Designing a minibinder against a Rieske domain-containing protein from Agrilactobacillus

Target sequence: MADIPLKMGLEVQNGAQSMAIFKLSDTEVYAIGNICPHRQGPLADGMVTGKAVICPLHSWQISLLNGEPLLENAGKAGVPTYETIIEAGKLYVMVD

Starting binder, 82 residues: SKRLLIDVKNAYLFRFPVPGGMFINVFAKLKNGPPSDELIKRIRNIFEETKKEYPKASDYLEFRSVLKKRIKKLIEEENAKQ

Backbone model:
């Protein structure tokens, strides 16, 4: 947990699932689908702002809370979210 | 569903500024401790050579794909050493 970079996307592949993980604090971590719905920009390479990530290709803001596009792109397709669990200083993500 | 442990022990982040004000992040595990100065120099050389192949901001996805493959191959070779 402590070794995970703050506000930097960690790209994790689990089979066909490409995930982006964002640590905002020692107790606040989000996991979302890595592939931006617009033009497949890698969200793990995006900039974190508040509880959202800015896609590197066309600057869509995607909520870390629910994976939905924000602002002018609200209502368009989003990305999946994955439950995160922090136990005994370890980070887990619930996957299929 | 199951729990996937996110294990970043011995993992290092390499972050590359690319055309268009964007970045490419490469997160790689190294079996033999922190990257040596020589490994860092080789990674930089790969980045600079790959950057010449993809000069436009519109090349971002292809640049990223190629760069990550080249660096991952180098890391695999490094991890195979005794």
């Amino acid at each position: 947990m402590a070794d995970i970079p703050l506000k930097m996307g960690l790209e994790v592949q689990n089979g066909a699932q490409s995930m982006a993980i964002f640590k905002l604090s020692d107790t606040e971590v989000y996991a979302i689908g890595n592939i931006c719905p617009h033009r497949q920009g890698p969200l793990a390479d995006g900039m974190v702002t508040g509880k959202a990530v800015i896609c590197p290709l066309h600057s869509w803001q995607i909520s870390l809370l629910n994976g939905e596009p924000l602002l002018e792109n609200a209502g368009k397709a989003g990305v999946p979210t994955y439950e995160t669990i922090i136990e005994a200083g370890k980070l887990y993500v619930m996957v299929d | 569903s199951k729990r996937l442990l996110i294990d970043v022990k011995n993992a290092y982040l390499f972050r590359f500024p690319v055309p268009g004000g964007m970045f490419i992040n490469v997160f790689a595990k190294l079996k033999n401790g922190p990257p040596s100065d020589e490994l860092i120099k080789r990674i930089r050389n790969i980045f600079e050579e790959t950057k010449k192949e993809y000069p436009k901001a519109s090349d971002y996805l292809e640049f990223r794909s190629v760069l990550k493959k080249r660096i991952k191959k180098l890391i695999e070779e490094e991890n195979a050493k005794q």

The starting binder met the target in three places. Its first strand and the following loop paired with the target's backbone at Leu91, Val93 and Val95. Its second and third strands reached the target's Pro5, Met8 and Leu10. Its second helix lay against the target's Pro42, Pro56 and Leu57 and formed salt bridges with Glu11 and Asp45.

Every structure and binding outcome here was computed, and none was measured. Each trial modified the best design so far and was compared with it. Replaced residues are always the binder's.

Trial 1. Leucine went in place of both Lys2 and Asn25, and phenylalanine in place of Tyr60. Lys2 had paired with the target's Val95, Asn25 had grazed the site, and Tyr60 had hydrogen-bonded to Asp45 while resting on Pro42, Pro56 and Leu57. This binder was predicted to stick far worse and was dropped. No reliable binding arrangement emerged. Losing the tyrosine hydroxyl may have mattered, but the three replacements could not be separated.

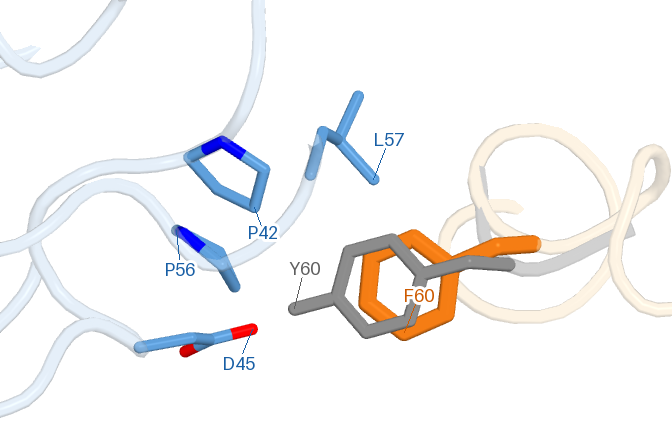
Phenylalanine in place of Tyr60 near the target's Pro42, Asp45, Pro56 and Leu57, with the old side chain gray, the new one orange and target residues blue. The close-ups each come from a single predicted structure, whose polar contacts are dashed; the text counts only contacts that most of the models share.

Trial 2. Tyrosine went in place of Lys2, lysine in place of Arg3, and glycine in place of Phe23. Lys2 had lain along the target's Val95, Arg3 had formed a salt bridge with Glu87, and Phe23 had skimmed Asp45. The complex showed essentially unchanged predicted binding, and the variant was set aside. Tyr2 added a hydrogen bond to the target's Asn14, while the backbone pairing and salt bridge survived, which probably preserved the strand's grip.

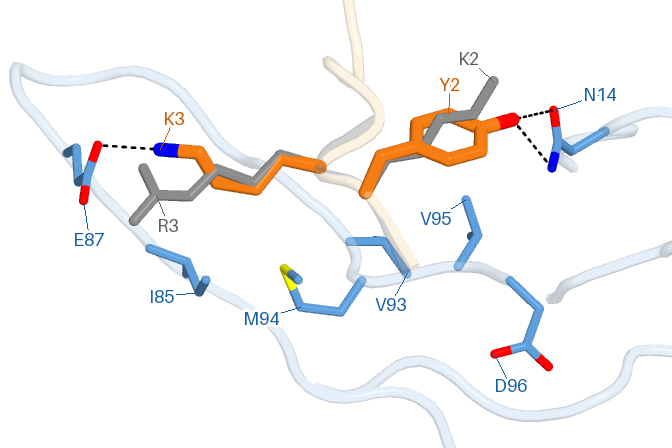
Tyrosine in place of Lys2 and lysine in place of Arg3, with the target's Asn14, Glu87, Met94 and Val95.

Trial 3. Methionine went in place of Leu61, which had touched the target's Leu57. Predicted recognition was about equal to that of the best design so far, so leucine stayed. Methionine also reached the target's Pro42, but either nonpolar chain apparently served this patch.

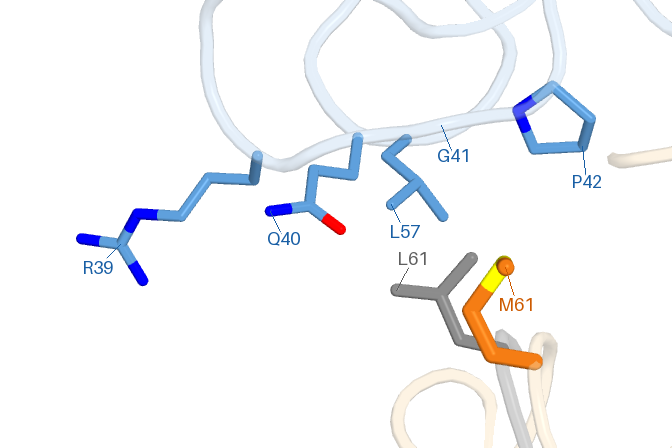
Methionine in place of Leu61, near the target's Pro42 and Leu57.

Trial 4. Proline went in place of Leu5, which had rested on the target's Lys90 and Tyr92. The binder was predicted to stick about as well, and Leu5 was retained. Proline kept only the Tyr92 contact. It often disrupts strands, but may have been tolerated because the pairing hydrogen bonds came from its neighbors.

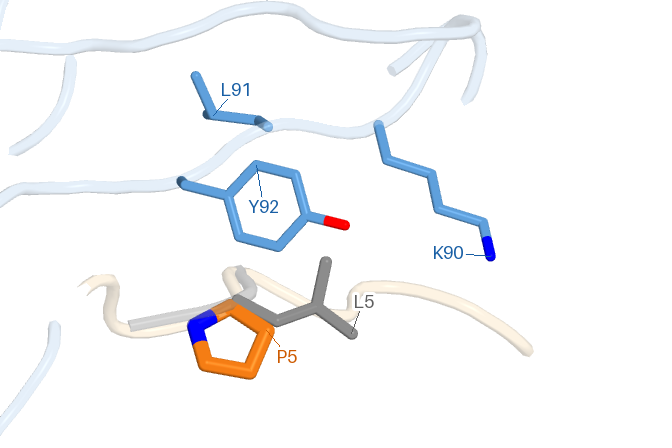
Proline in place of Leu5, beside the target's Lys90, Leu91 and Tyr92.

Trial 5. Serine went in place of Lys2, the partner of the target's Val95, and phenylalanine in place of Leu13, which had brushed Met8. Modelled binding was largely unchanged, and neither was kept. Ser2 held the backbone hydrogen bond but lost the packing on Val95. Phe13 covered the target's Pro5, Met8 and Leu10, while the binder's Arg15 left Met8. Gains and losses may have cancelled.

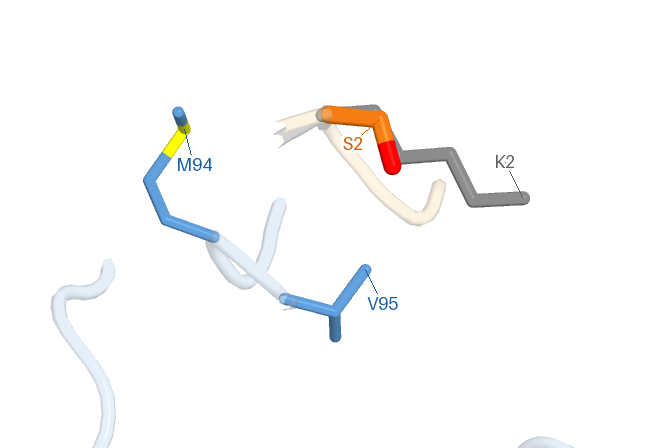
Serine in place of Lys2, beside the target's Met94 and Val95.

Trial 6. Histidine went in place of Lys68, which had formed a salt bridge with the target's Glu11. Predicted recognition was about the same, and lysine stayed. The shorter, mostly neutral histidine hardly reached Glu11, perhaps at little cost because the binder's Arg64 also paired with that carboxylate.

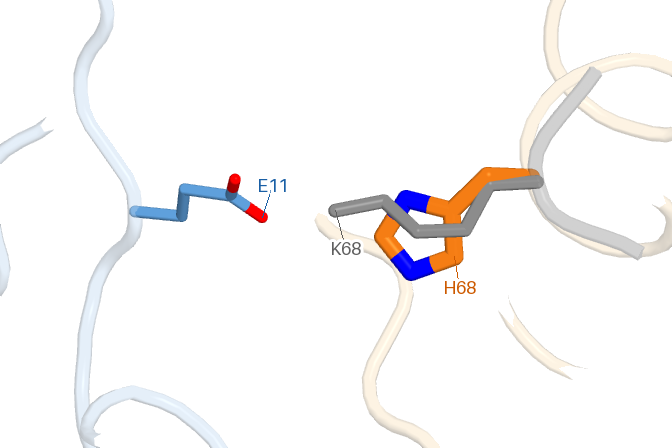
Histidine in place of Lys68, with the target's Glu11.

Trial 7. Lysine went in place of Met22, which had only grazed the target's Pro56 and Leu57. The binder was expected to stick about as well and was not taken forward. Lys22 lay against Pro56 and hydrogen-bonded to its backbone, a bond that may have merely traded against one to water.

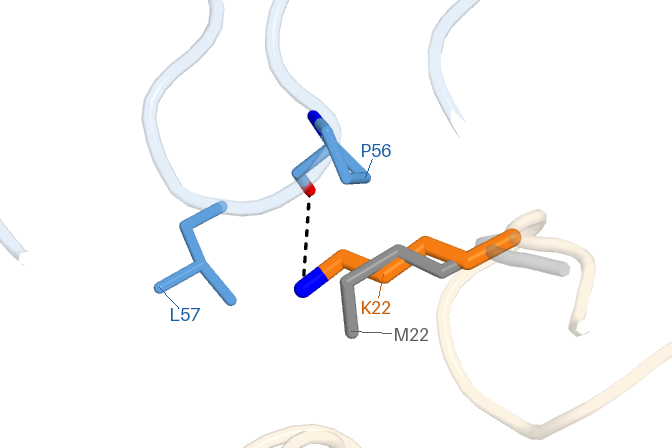
Lysine in place of Met22, near the target's Pro56 and Leu57.

Trial 8. Tryptophan went in place of Phe27, which had sat on the target's Pro5 and Leu10. The complex showed improved predicted binding and became the best design so far. Trp27 kept both contacts and hydrogen-bonded to the backbone of the target's Gly9, while the binder's Leu13 settled against Met8. The indole probably suited this spot by combining a broad nonpolar face with an NH donor.

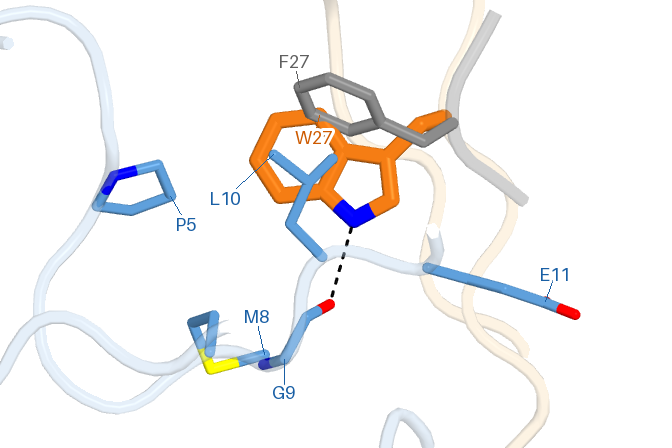
Tryptophan in place of Phe27, among the target's Pro5, Met8, Gly9, Leu10 and Glu11.

Trial 9. Valine went in place of Ile6, and lysine in place of both Leu13 and Arg64. Ile6 had nestled among the target's Val12, Ile21, Leu91 and Val93, Leu13 had touched Met8, and Arg64 had bridged Glu11 and Asp45. Predicted recognition was poorer, and the variant was discarded. Both lysines preserved the old contacts, but the shorter Val6 reached only Leu91. An underfilled hydrophobic pocket was the likeliest cause, though this replacement was not tested alone.

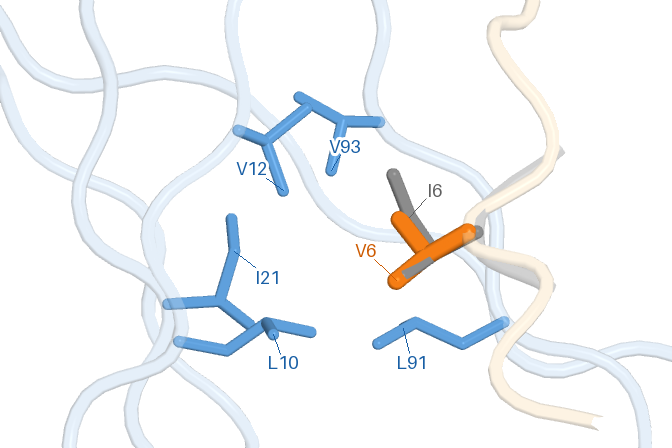
Valine in place of Ile6, with the target's Val12, Ile21, Leu91 and Val93.

Trial 10. Glutamine went in place of Ser1, tyrosine in place of Leu13, and valine in place of Ala28. Ser1 had skimmed the target's Met94 to Asp96, Leu13 had touched Met8, and Ala28 had made no lasting contact. The binder was predicted to stick far better, and all three were carried forward.

Gln1 lay against the target's Met94 and Val95, Tyr13 covered Pro5, Met8 and Leu10, and Val28 stayed off the interface. Trp27 left Pro5 and moved its hydrogen bond to the backbone of the target's Glu11. Broader packing plausibly helped, but Tyr13 could not take sole credit, especially as a similar ring had brought no net gain in trial 5.

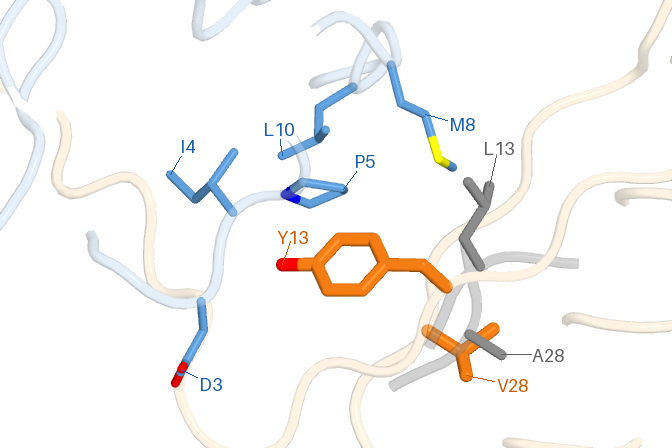
Tyrosine in place of Leu13 and valine in place of Ala28, with the target's Asp3, Pro5, Met8 and Leu10.

Trial 11. Threonine went in place of Val8, which had touched the target's Ile4, and valine in place of Tyr12, which had no steady partner. Modelled binding improved, and both were kept. Thr8 still met Ile4 and hydrogen-bonded to the target's Asp3, as Tyr13 now did too. Threonine offers a valine-like shape with a hydroxyl, which may have suited these nonpolar and acidic neighbors. Val12 made no lasting contact but could have helped indirectly.

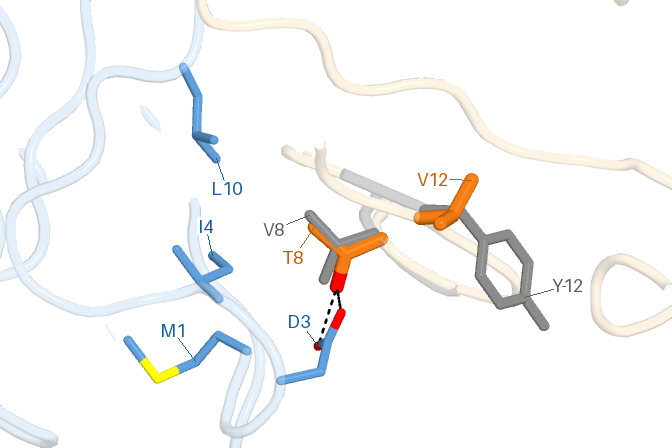
Threonine in place of Val8 and valine in place of Tyr12, with the target's Met1, Asp3, Ile4 and Leu10.

Trial 12. Serine went in place of Thr8, and aspartate in place of Asn25. Thr8 had engaged the target's Asp3 and Ile4. Asn25 by now touched Met8 and hydrogen-bonded to the Ala44 backbone and, through its own backbone, to Asp45. Predicted recognition was far poorer, and both were rejected. Asp25 lost those bonds and put a negative charge beside the target's Asp45. Ser8 bonded to the backbone of the target's Met1 instead of Asp3, which Tyr13 also released. Repulsion and the loosened hold on Asp3 could both have contributed.

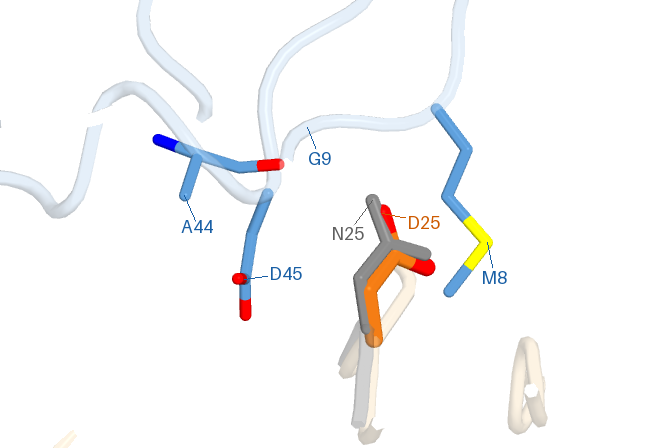
Aspartate in place of Asn25, near the target's Met8, Ala44 and Asp45.

Trial 13. Tryptophan went in place of Phe14, which had scarcely reached the target's Met8. The binder was predicted to stick about as well, and Phe14 stayed. The larger ring made no closer contact, so its extra surface presumably went unused.

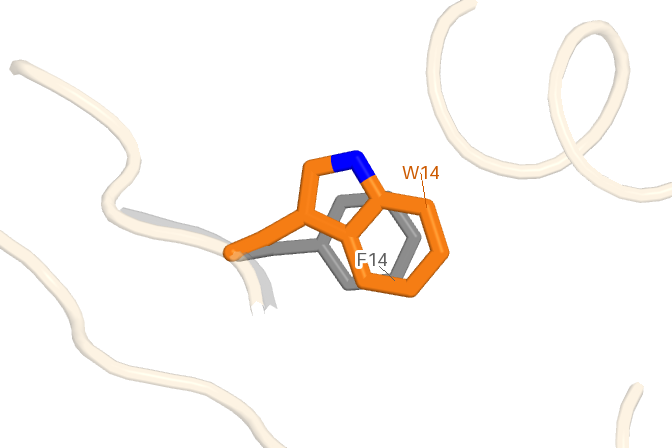
Tryptophan in place of Phe14, with no target residue close enough to draw.

Trial 14. Glutamate went in place of Asn25, the partner of the target's Met8, Ala44 and Asp45. The complex showed impaired predicted binding, so asparagine remained. Glu25 kept the Met8 contact and its backbone bond to Asp45 but lost the bond to Ala44. Like aspartate, it lacked the amide's donor and brought negative charge to an acidic area, which probably explained the decline.

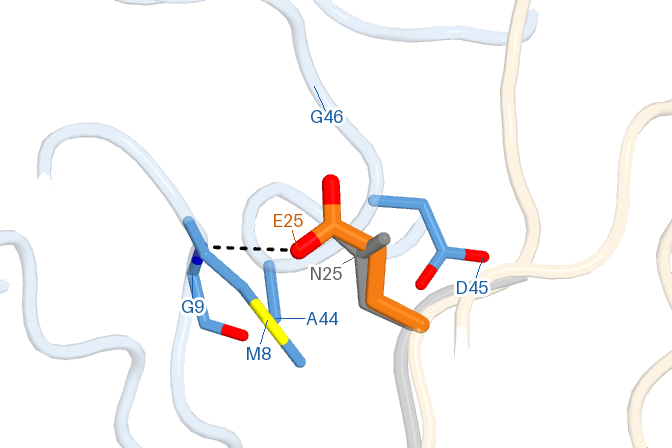
Glutamate in place of Asn25, near the target's Met8, Ala44 and Asp45.

Trial 15. Asparagine went in place of Thr8, glutamine in place of Tyr13, and aspartate in place of Ile24. Thr8 and Tyr13 had held the target's Asp3 and nearby nonpolar residues, while Ile24 had grazed Asp45. Predicted recognition was far poorer, and the variant was dropped. Asn8 still bonded to Asp3, but Gln13 gave up nearly all the ring's contacts. The binder's Asp24 and Asp7 sat near the target's Asp45 and Asp3, respectively. Lost packing and repulsion were both plausible causes.

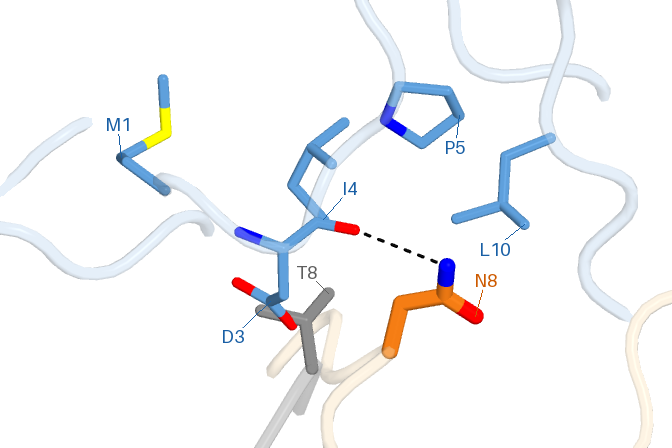
Asparagine in place of Thr8, with the target's Asp3, Ile4 and Leu10.

Trial 16. Phenylalanine went in place of Tyr13, which had hydrogen-bonded to the target's Asp3 and covered Pro5, Met8 and Leu10. The binder was predicted to stick about as well, and tyrosine was retained. Phe13 lost the hydrogen bond but kept all the packing, suggesting that the ring mattered more than its hydroxyl.

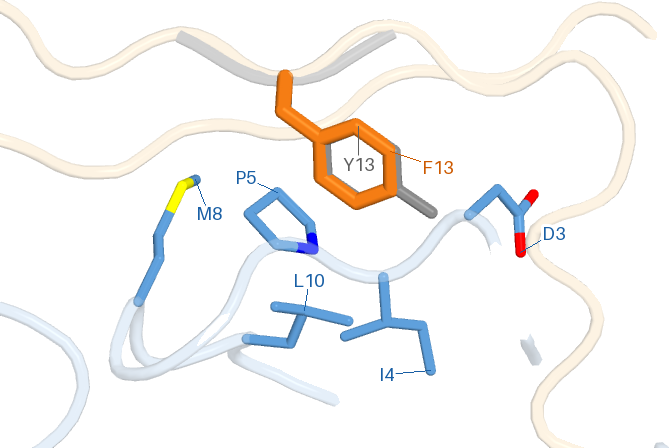
Phenylalanine in place of Tyr13, with the target's Asp3, Pro5, Met8 and Leu10.

The best design overall came from trial 11. It carried Gln1, Thr8, Val12, Tyr13, Trp27 and Val28, had a confidently modelled interface, and was predicted to bind far better than the starting binder.

Final sequence: QKRLLIDTKNAVYFRFPVPGGMFINVWVKLKNGPPSDELIKRIRNIFEETKKEYPKASDYLEFRSVLKKRIKKLIEEENAKQ

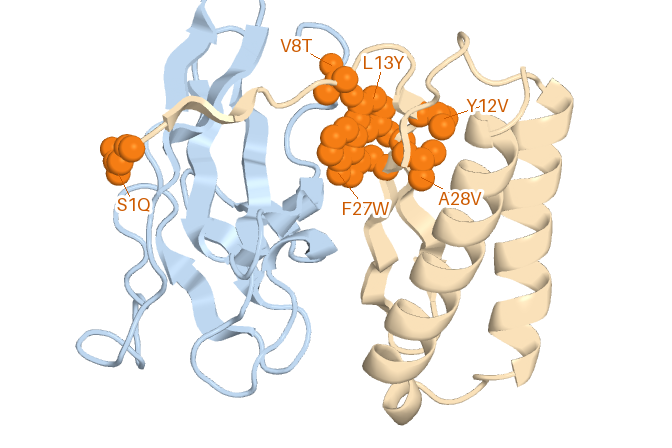
The final complex, with the target pale blue, the binder pale orange and side chains that differ from the start as orange spheres.

The predictions favored a binder whose backbone at positions 2, 4 and 6 paired with the target's Val95, Val93 and Leu91, with isoleucine at 6 filling the adjacent hydrophobic pocket. Over the target's Pro5, Met8 and Leu10, they favored tryptophan at 27 and an aromatic ring at 13, with threonine at 8 beside Asp3 and Ile4. Near the target's Asp45, the best design kept a neutral amide at 25, tyrosine at 60 and a positive charge at 64. Binder positions 2, 5, 14, 22, 61 and 68 appeared more forgiving.

The clearest thing to avoid was an acidic residue at binder position 25, near the target's Asp45. An acid at 24, a smaller side chain at 6, and the loss of the ring at 13 or the hydroxyl at 60 also accompanied weaker predicted binding, though only alongside other replacements.